Biochemist: Which surface of the target, a polyketide cyclase from Actinomycetes, does this nanobody cover?

The target sequence is MPCPAPPDAFYDLLVDPRRRPEWQSSLRRVDAVRPAGGGPVASSGTTWRDVTVVPGITPSMRLTVAERPTHWVEEGRFGAFRAWLRLDLLPHGAGSQAVPRFVVHGPLGLGRLLTLTAVPAIRADLHRAAALAAGA

The starting nanobody is QVQLQESGGGLVQPGGSLRLSCAASGFTFSTKKMRWYRQAPGEEREFVAFINRNGDFTNYADSVKGRFTISRDNGKNTLYLQMNSLKPEDTAVYFCVAGLSVSTDSWGQGTQVTVSS

This is the structural model for those sequences.
């Protein structure tokens, strides 16, 4: 997914959970952002809670890897479901290219269904995030 | 000194309309991305709407799409939010937010919008 902003600018927008509702259509807001040890929000160990557009679905989230500006990994939990997202950022001309990988694990094959249905949503959200990052 | 001053809030009945304004000073308004956020009692701040610097790209929270319109007038250094078909769940303090850099935002003091019969 190409973006005209360079990798560090796009990374800084995408990794910040407080900015996530501005481009991720499934979120109303995020709550309880807590950096590990009082450090920066964009650091490994930061936790938060997603408040989604679906009432009652509020996954607990954690940033597990934060390697600015090349990639990060985050994990989410809600009941028996666990989600894993890795995003890699590659230079692309004067801009960047985002490469997402996303998996949901859940009972009774529901994790696989959610994984497959998320692909077009992730692409649409990243396209929107690229527009937000452009011209900053 | 960066300043953001919201106005236009008030009490309105369900189904009514309000237009919020945000007067900006102390920075080059026309080069900055702008947002509206809101905060209901007992909740954390919630994204409402985004507009880029020339106004040709906007984005909205799902809960307000089709009812709210963000706009800007770079000649007047003013950000707007037109709120139509208001519902009680829209009751909140509304904040004007200027994106000064990727990691730095400036927030207004907020204006109260109350939707009740």
């Amino acid at each position: 997914m190409p973006c005209p902003a360079p990798p560090d600018a796009f990374y800084d927008l995408l990794v910040d959970p407080r900015r996530r509702p501005e481009w991720q259509s499934s979120l109303r807001r995020v709550d309880a952002v807590r950096p590990a040890g009082g450090g920066p929000v964009a650091s490994s160990g930061t936790t938060w809670r997603d408040v989604t557009v679906v009432p009652g679905i509020t996954p607990s989230m954690r940033l597990t890897v934060a390697e600015r500006p090349t990639h990060w990994v985050e994990e989410g939990r809600f009941g028996a479901f666990r989600a894993w997202l890795r995003l890699d950022l590659l230079p692309h001309g004067a801009g960047s290219q985002a490469v997402p990988r996303f998996v949901v694990h859940g009972p009774l094959g529901l994790g696989r269904l959610l994984t497959l249905t998320a692909v077009p949503a992730i692409r649409a959200d990243l396209h929107r995030a690229a527009a937000l990052a452009a011209g900053a | 000194q960066v300043q953001l001053q919201e106005s236009g809030g008030g009490l309105v009945q369900p189904g009514g309309s309000l237009r919020l304004s945000c007067a900006a000073s102390g920075f080059t308004f026309s080069t900055k991305k702008m947002r509206w956020y809101r905060q209901a009692p007992g909740e954390e701040r919630e994204f409402v709407a985004f507009i880029n610097r020339n106004g040709d790209f906007t984005n909205y929270a799902d809960s307000v799409k089709g009812r709210f319109t963000i706009s800007r007038d770079n000649g007047k250094n003013t950000l707007y939010l037109q709120m139509n078909s208001l519902k009680p769940e829209d009751t909140a303090v509304y904040f004007c937010v200027a994106g000064l850099s990727v990691s730095t935002d400036s927030w207004g003091q907020g204006t109260q919008v109350t939707v009740s019969s």

Structural biologist: The site is mostly helical, taking in stretches near both ends of the target chain and a short strand, though the starting nanobody has no reliable placement there. Nothing here is measured: all structures and effects on binding are computed. Numbering runs sequentially along each chain, without an antibody scheme.

Biochemist: Then each variant is compared with the baseline, the best design so far. Consider Arg53→Tyr in the binder's CDR2. Does it raise, lower or preserve predicted binding?

Structural biologist: It lowers it. A flexible, positive side chain becomes a neutral aromatic one. Neither version docks convincingly, so no contact explains the loss.

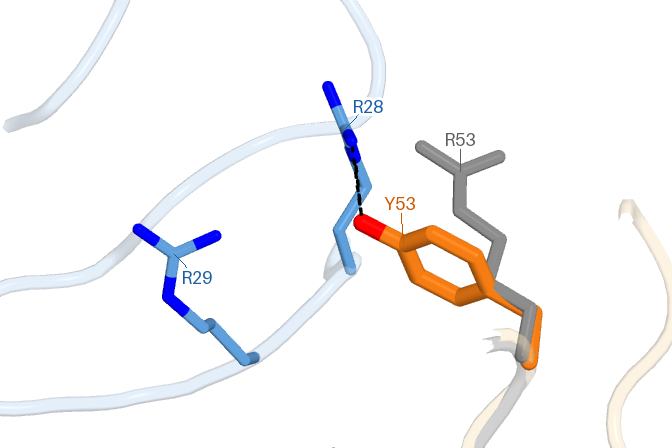
Arg53→Tyr with target Arg28 and Arg29, the old binder laid onto the new pose, with the old side chain gray, the new one orange and target residues blue. Only one of the repeated predictions is pictured each time, with dashes for its possible hydrogen bonds; some don't hold up in repeat predictions, and the text doesn't count them.

Biochemist: Is the Lys33→His variant, in CDR1, predicted to bind more strongly than the baseline?

Structural biologist: No, more weakly. Histidine is shorter than lysine and mostly uncharged, but with both placements uncertain I cannot say whether reach or charge matters.

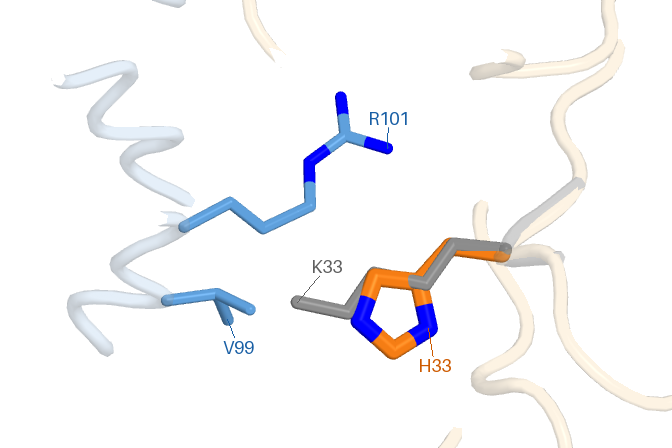
Lys33→His with target Val99 and Arg101, the old binder laid onto the new pose.

Biochemist: Does Asn59→Gly, in CDR2, show enhanced affinity in the model?

Structural biologist: No, diminished. Glycine removes an amide capable of hydrogen bonding and loosens the backbone. Either could cost something, though there is no trustworthy interface to check.

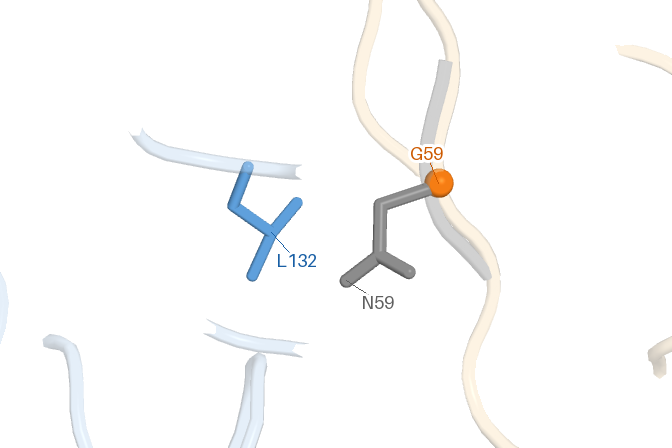
Asn59→Gly with target Leu132, the old binder laid onto the new pose.

Biochemist: Is Asn59→Ser, together with Val102→Trp in CDR3, favourable or unfavourable for predicted binding?

Structural biologist: Unfavourable. One mutation shortens a polar side chain and the other adds a bulky ring. Their effects cannot be separated, and the docking stays unresolved.

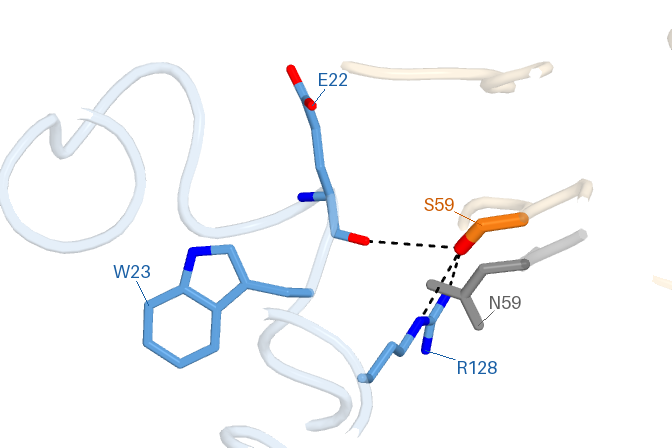
Asn59→Ser with target Glu22, Trp23 and Arg128.

Biochemist: Consider Arg53→His. What does it do to computed binding?

Structural biologist: It lowers it. Like tyrosine, histidine puts a rigid ring in place of a flexible chain. Rings may suit this position poorly, but no dependable contacts support that inference.

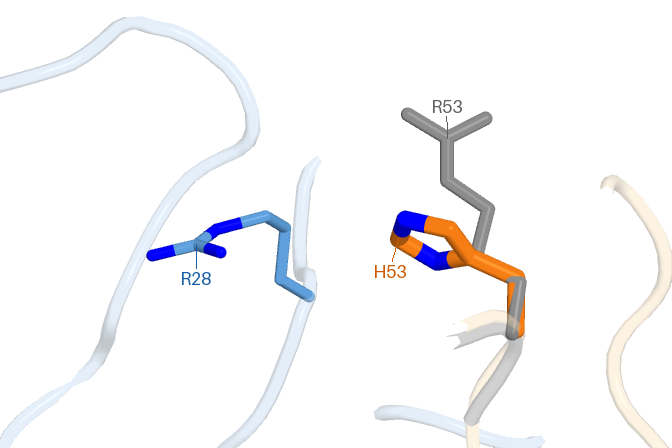
Arg53→His with target Arg28, the old binder laid onto the new pose.

Biochemist: Is the Val102→Lys variant expected to be a stronger binder?

Structural biologist: No, weaker. A compact hydrophobic residue in CDR3 becomes long and charged, which would be costly to bury. Whether it is buried is unclear, since neither design has a settled position.

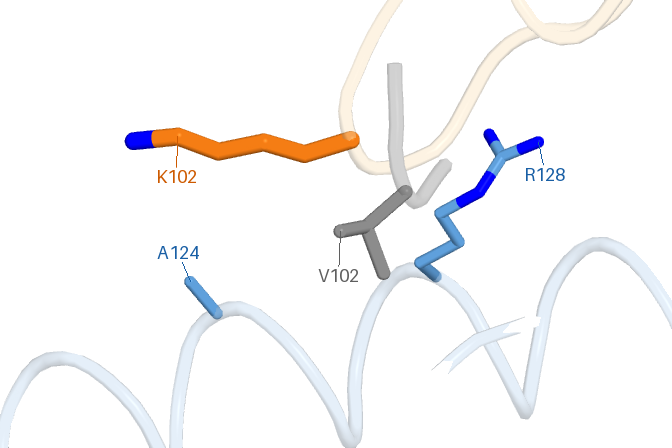
Val102→Lys with target Ala124 and Arg128, the old binder laid onto the new pose.

Biochemist: Does Arg35→His in CDR1, with Phe50→Pro in CDR2, enhance predicted affinity?

Structural biologist: No, it diminishes it. The binder gives up a charge and an aromatic surface, and proline may distort the backbone. With the placement still doubtful, I cannot single out either mutation.

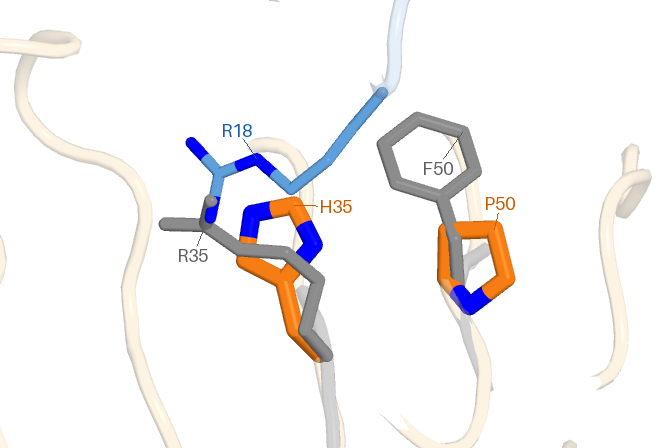
Arg35→His and Phe50→Pro with target Arg18, the old binder laid onto the new pose.

Biochemist: Tell me whether Asn59→Lys is favourable or unfavourable in the model.

Structural biologist: Unfavourable. Lysine can still donate hydrogen bonds, but is longer and positive. The complex is too uncertain to show which difference counts.

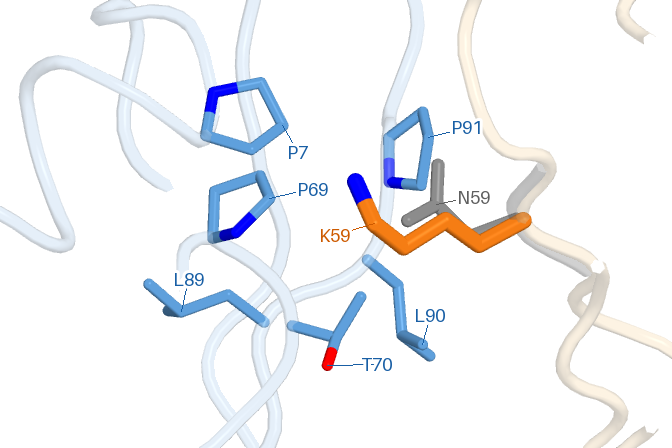
Asn59→Lys with target residues including Pro69, Thr70 and Leu90, the old binder laid onto the new pose.

Biochemist: Consider Lys33→Gly with Phe57→Tyr, the latter in CDR2. Do they raise, lower or preserve predicted binding?

Structural biologist: They lower it. Position 33 loses its whole side chain while the ring at 57 gains a hydroxyl. Either could be responsible, and no credible pose distinguishes them.

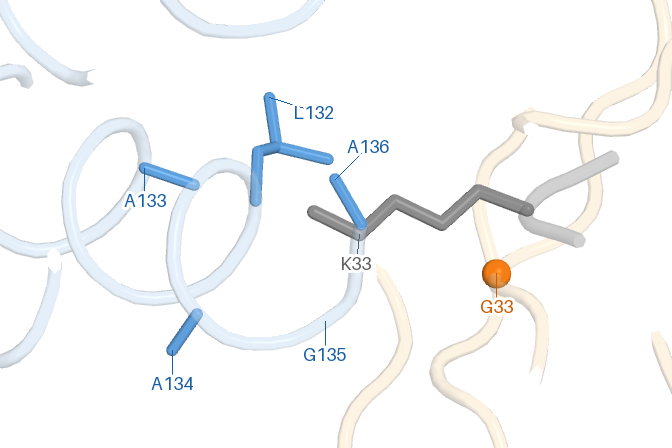
Lys33→Gly with target Leu132 through Ala136.

Biochemist: Is the Asn59→Ile variant modelled as a stronger binder?

Structural biologist: No, weaker, again without reliable contacts. Isoleucine is branched and nonpolar. Since glycine and lysine also lose here, the short polar amide may be what matters. The starting sequence remains the baseline.

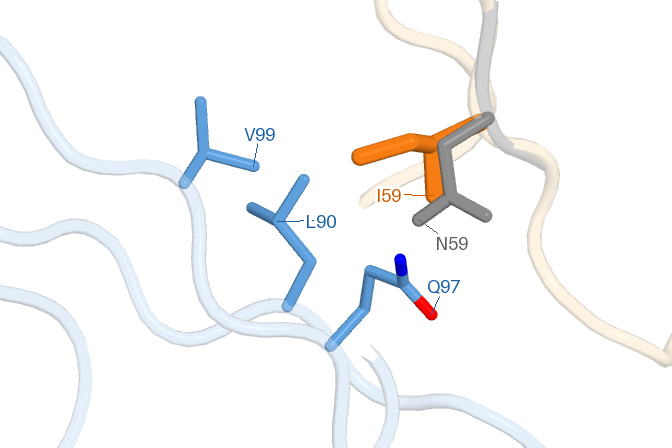
Asn59→Ile with target Leu90, Gln97 and Val99, the old binder laid onto the new pose.

Biochemist: Does Lys32→His in CDR1, with Gly99→Gln in CDR3, show enhanced predicted affinity?

Structural biologist: Yes, greatly enhanced, and the nanobody now takes a defined position. Direct contacts hardly explain it: His32 makes no consistent contact, and Gln99 only grazes target Arg19. Replacing glycine might steady CDR3, or removing a positive charge might help beside an arginine-rich surface. Neither mutation is tested alone, and both enter the baseline.

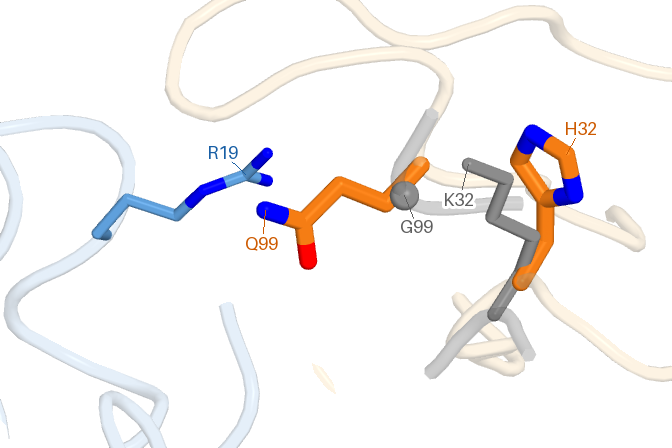
Gly99→Gln and Lys32→His with target Arg19.

Biochemist: On that baseline, is Arg53→Leu favourable or unfavourable for computed binding?

Structural biologist: Strongly unfavourable. Arg53 hydrogen-bonds to the backbone of target Gly135, whereas with leucine the whole nanobody loses its defined placement. A branched, greasy side chain may fit poorly against the backbone at this end of the target. The baseline stands.

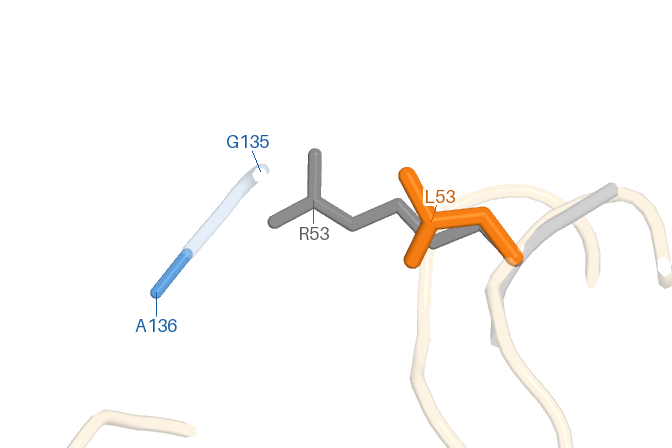
Arg53→Leu with target Gly135 and Ala136, the variant laid onto the earlier design's pose.

Biochemist: Consider Arg53→Ser. Does it raise, lower or preserve predicted binding?

Structural biologist: It raises it, and serine is carried forward. The hydrogen bond to target Gly135 gives way to a light brush against Ala136, so that bond appears dispensable. My inference is that this spot prefers something small and polar, and accommodates flexible arginine better than leucine. The losses with tyrosine and histidine agree, although they come from the starting background.

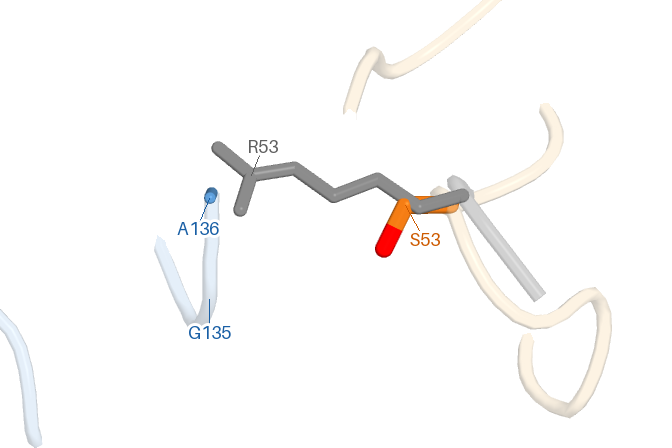
Arg53→Ser with target Gly135 and Ala136.

Biochemist: Is the Ser103→Thr variant, in CDR3, predicted to be stronger than this baseline?

Structural biologist: Yes, stronger, and it becomes the baseline. Serine only skims target Arg18, while threonine rests against target Asp12. The binder's neighbouring Val102 also gains contact with target Leu13. Threonine keeps the hydroxyl and adds a methyl group, which may fill space and seat the loop more snugly on the helix.

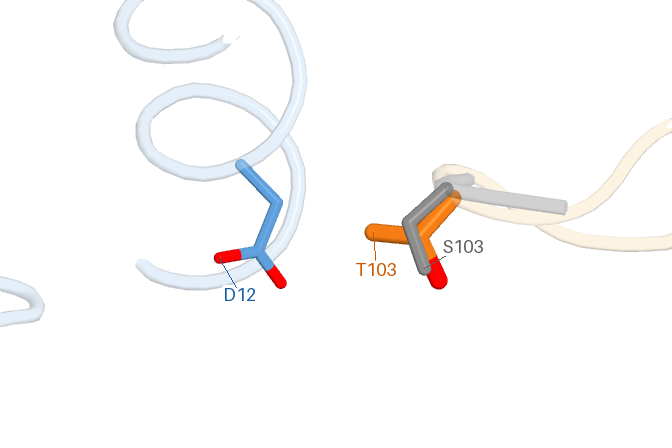
Ser103→Thr with target Asp12.

Biochemist: Does Ser101→Thr with Asp105→Leu, both in CDR3, enhance modelled affinity?

Structural biologist: No, it diminishes it, so neither is kept. In the baseline, Ser101 lightly touches target Arg19, and Asp105 forms a salt bridge with that arginine. The variant sits differently: Thr101 has no lasting contact, while Leu105 lies against target Ala131, Leu132, Gly135 and Ala136, with a hydrogen bond between its backbone and that of Ala136. The new packing may not repay the lost charge pair, though two mutations and a shifted pose leave the cause open.

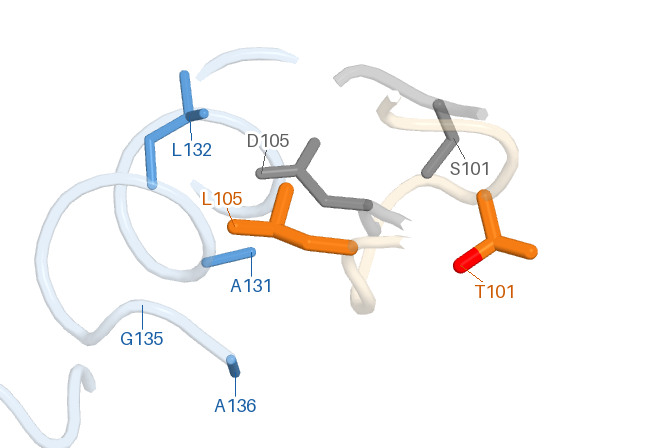
Asp105→Leu and Ser101→Thr with target Ala131, Leu132, Gly135 and Ala136, the old binder laid onto the new pose.

Biochemist: Which design comes out best overall?

Structural biologist: The one carrying Lys32→His, Arg53→Ser, Gly99→Gln and Ser103→Thr. It is predicted to bind far better than the start, through a confidently modelled interface.

Its sequence is QVQLQESGGGLVQPGGSLRLSCAASGFTFSTHKMRWYRQAPGEEREFVAFINSNGDFTNYADSVKGRFTISRDNGKNTLYLQMNSLKPEDTAVYFCVAQLSVTTDSWGQGTQVTVSS

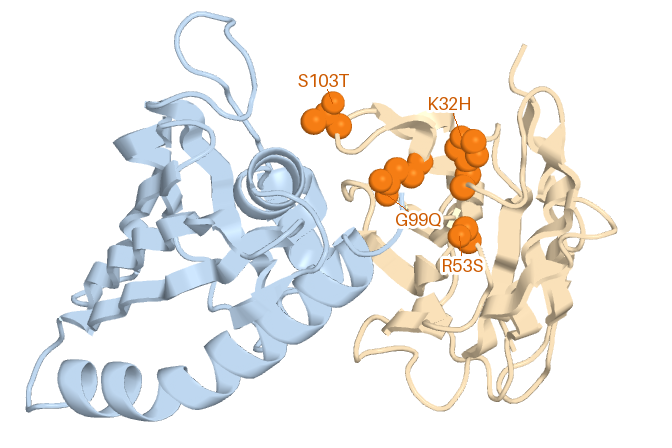
The whole final complex, with the target pale blue, the binder pale orange and the side chains that differ from the start as orange spheres.

Biochemist: So what does this target want from a binder?

Structural biologist: The predictions favour acidic partners for its arginines. Binder Asp105 pairs with target Arg19, framework Glu43 with Arg28 and Arg29, and framework Glu46 with Arg28. Target Glu22 takes a salt bridge from binder Arg35, a hydrogen bond from Tyr37 and packing from Phe47. The match is imperfect, since binder Arg35 also lies near target Arg19, and binder Glu44 near target Asp31.

They also favour hydrophobic cover for the helices. The binder's Phe50 and Phe57 rest on target Leu132, and its compact Val102 meets target Ala9, Asp12 and Leu13, with Thr103 alongside. Hydrogen-bond donors reach the target's backbone: binder Lys33 at Leu132, Ala133 and Ala134, and binder Asn59 at Glu22. Those contacts may explain in hindsight why replacing Lys33, Asn59 or Val102 fares poorly.

On these predictions, keep His32 and Gln99 together, a small polar residue at 53 and threonine at 103. Avoid leucine or rings at 53 and lysine at 102, and be wary of giving up the lysine at 33, the amide at 59 or the negative charge at 105.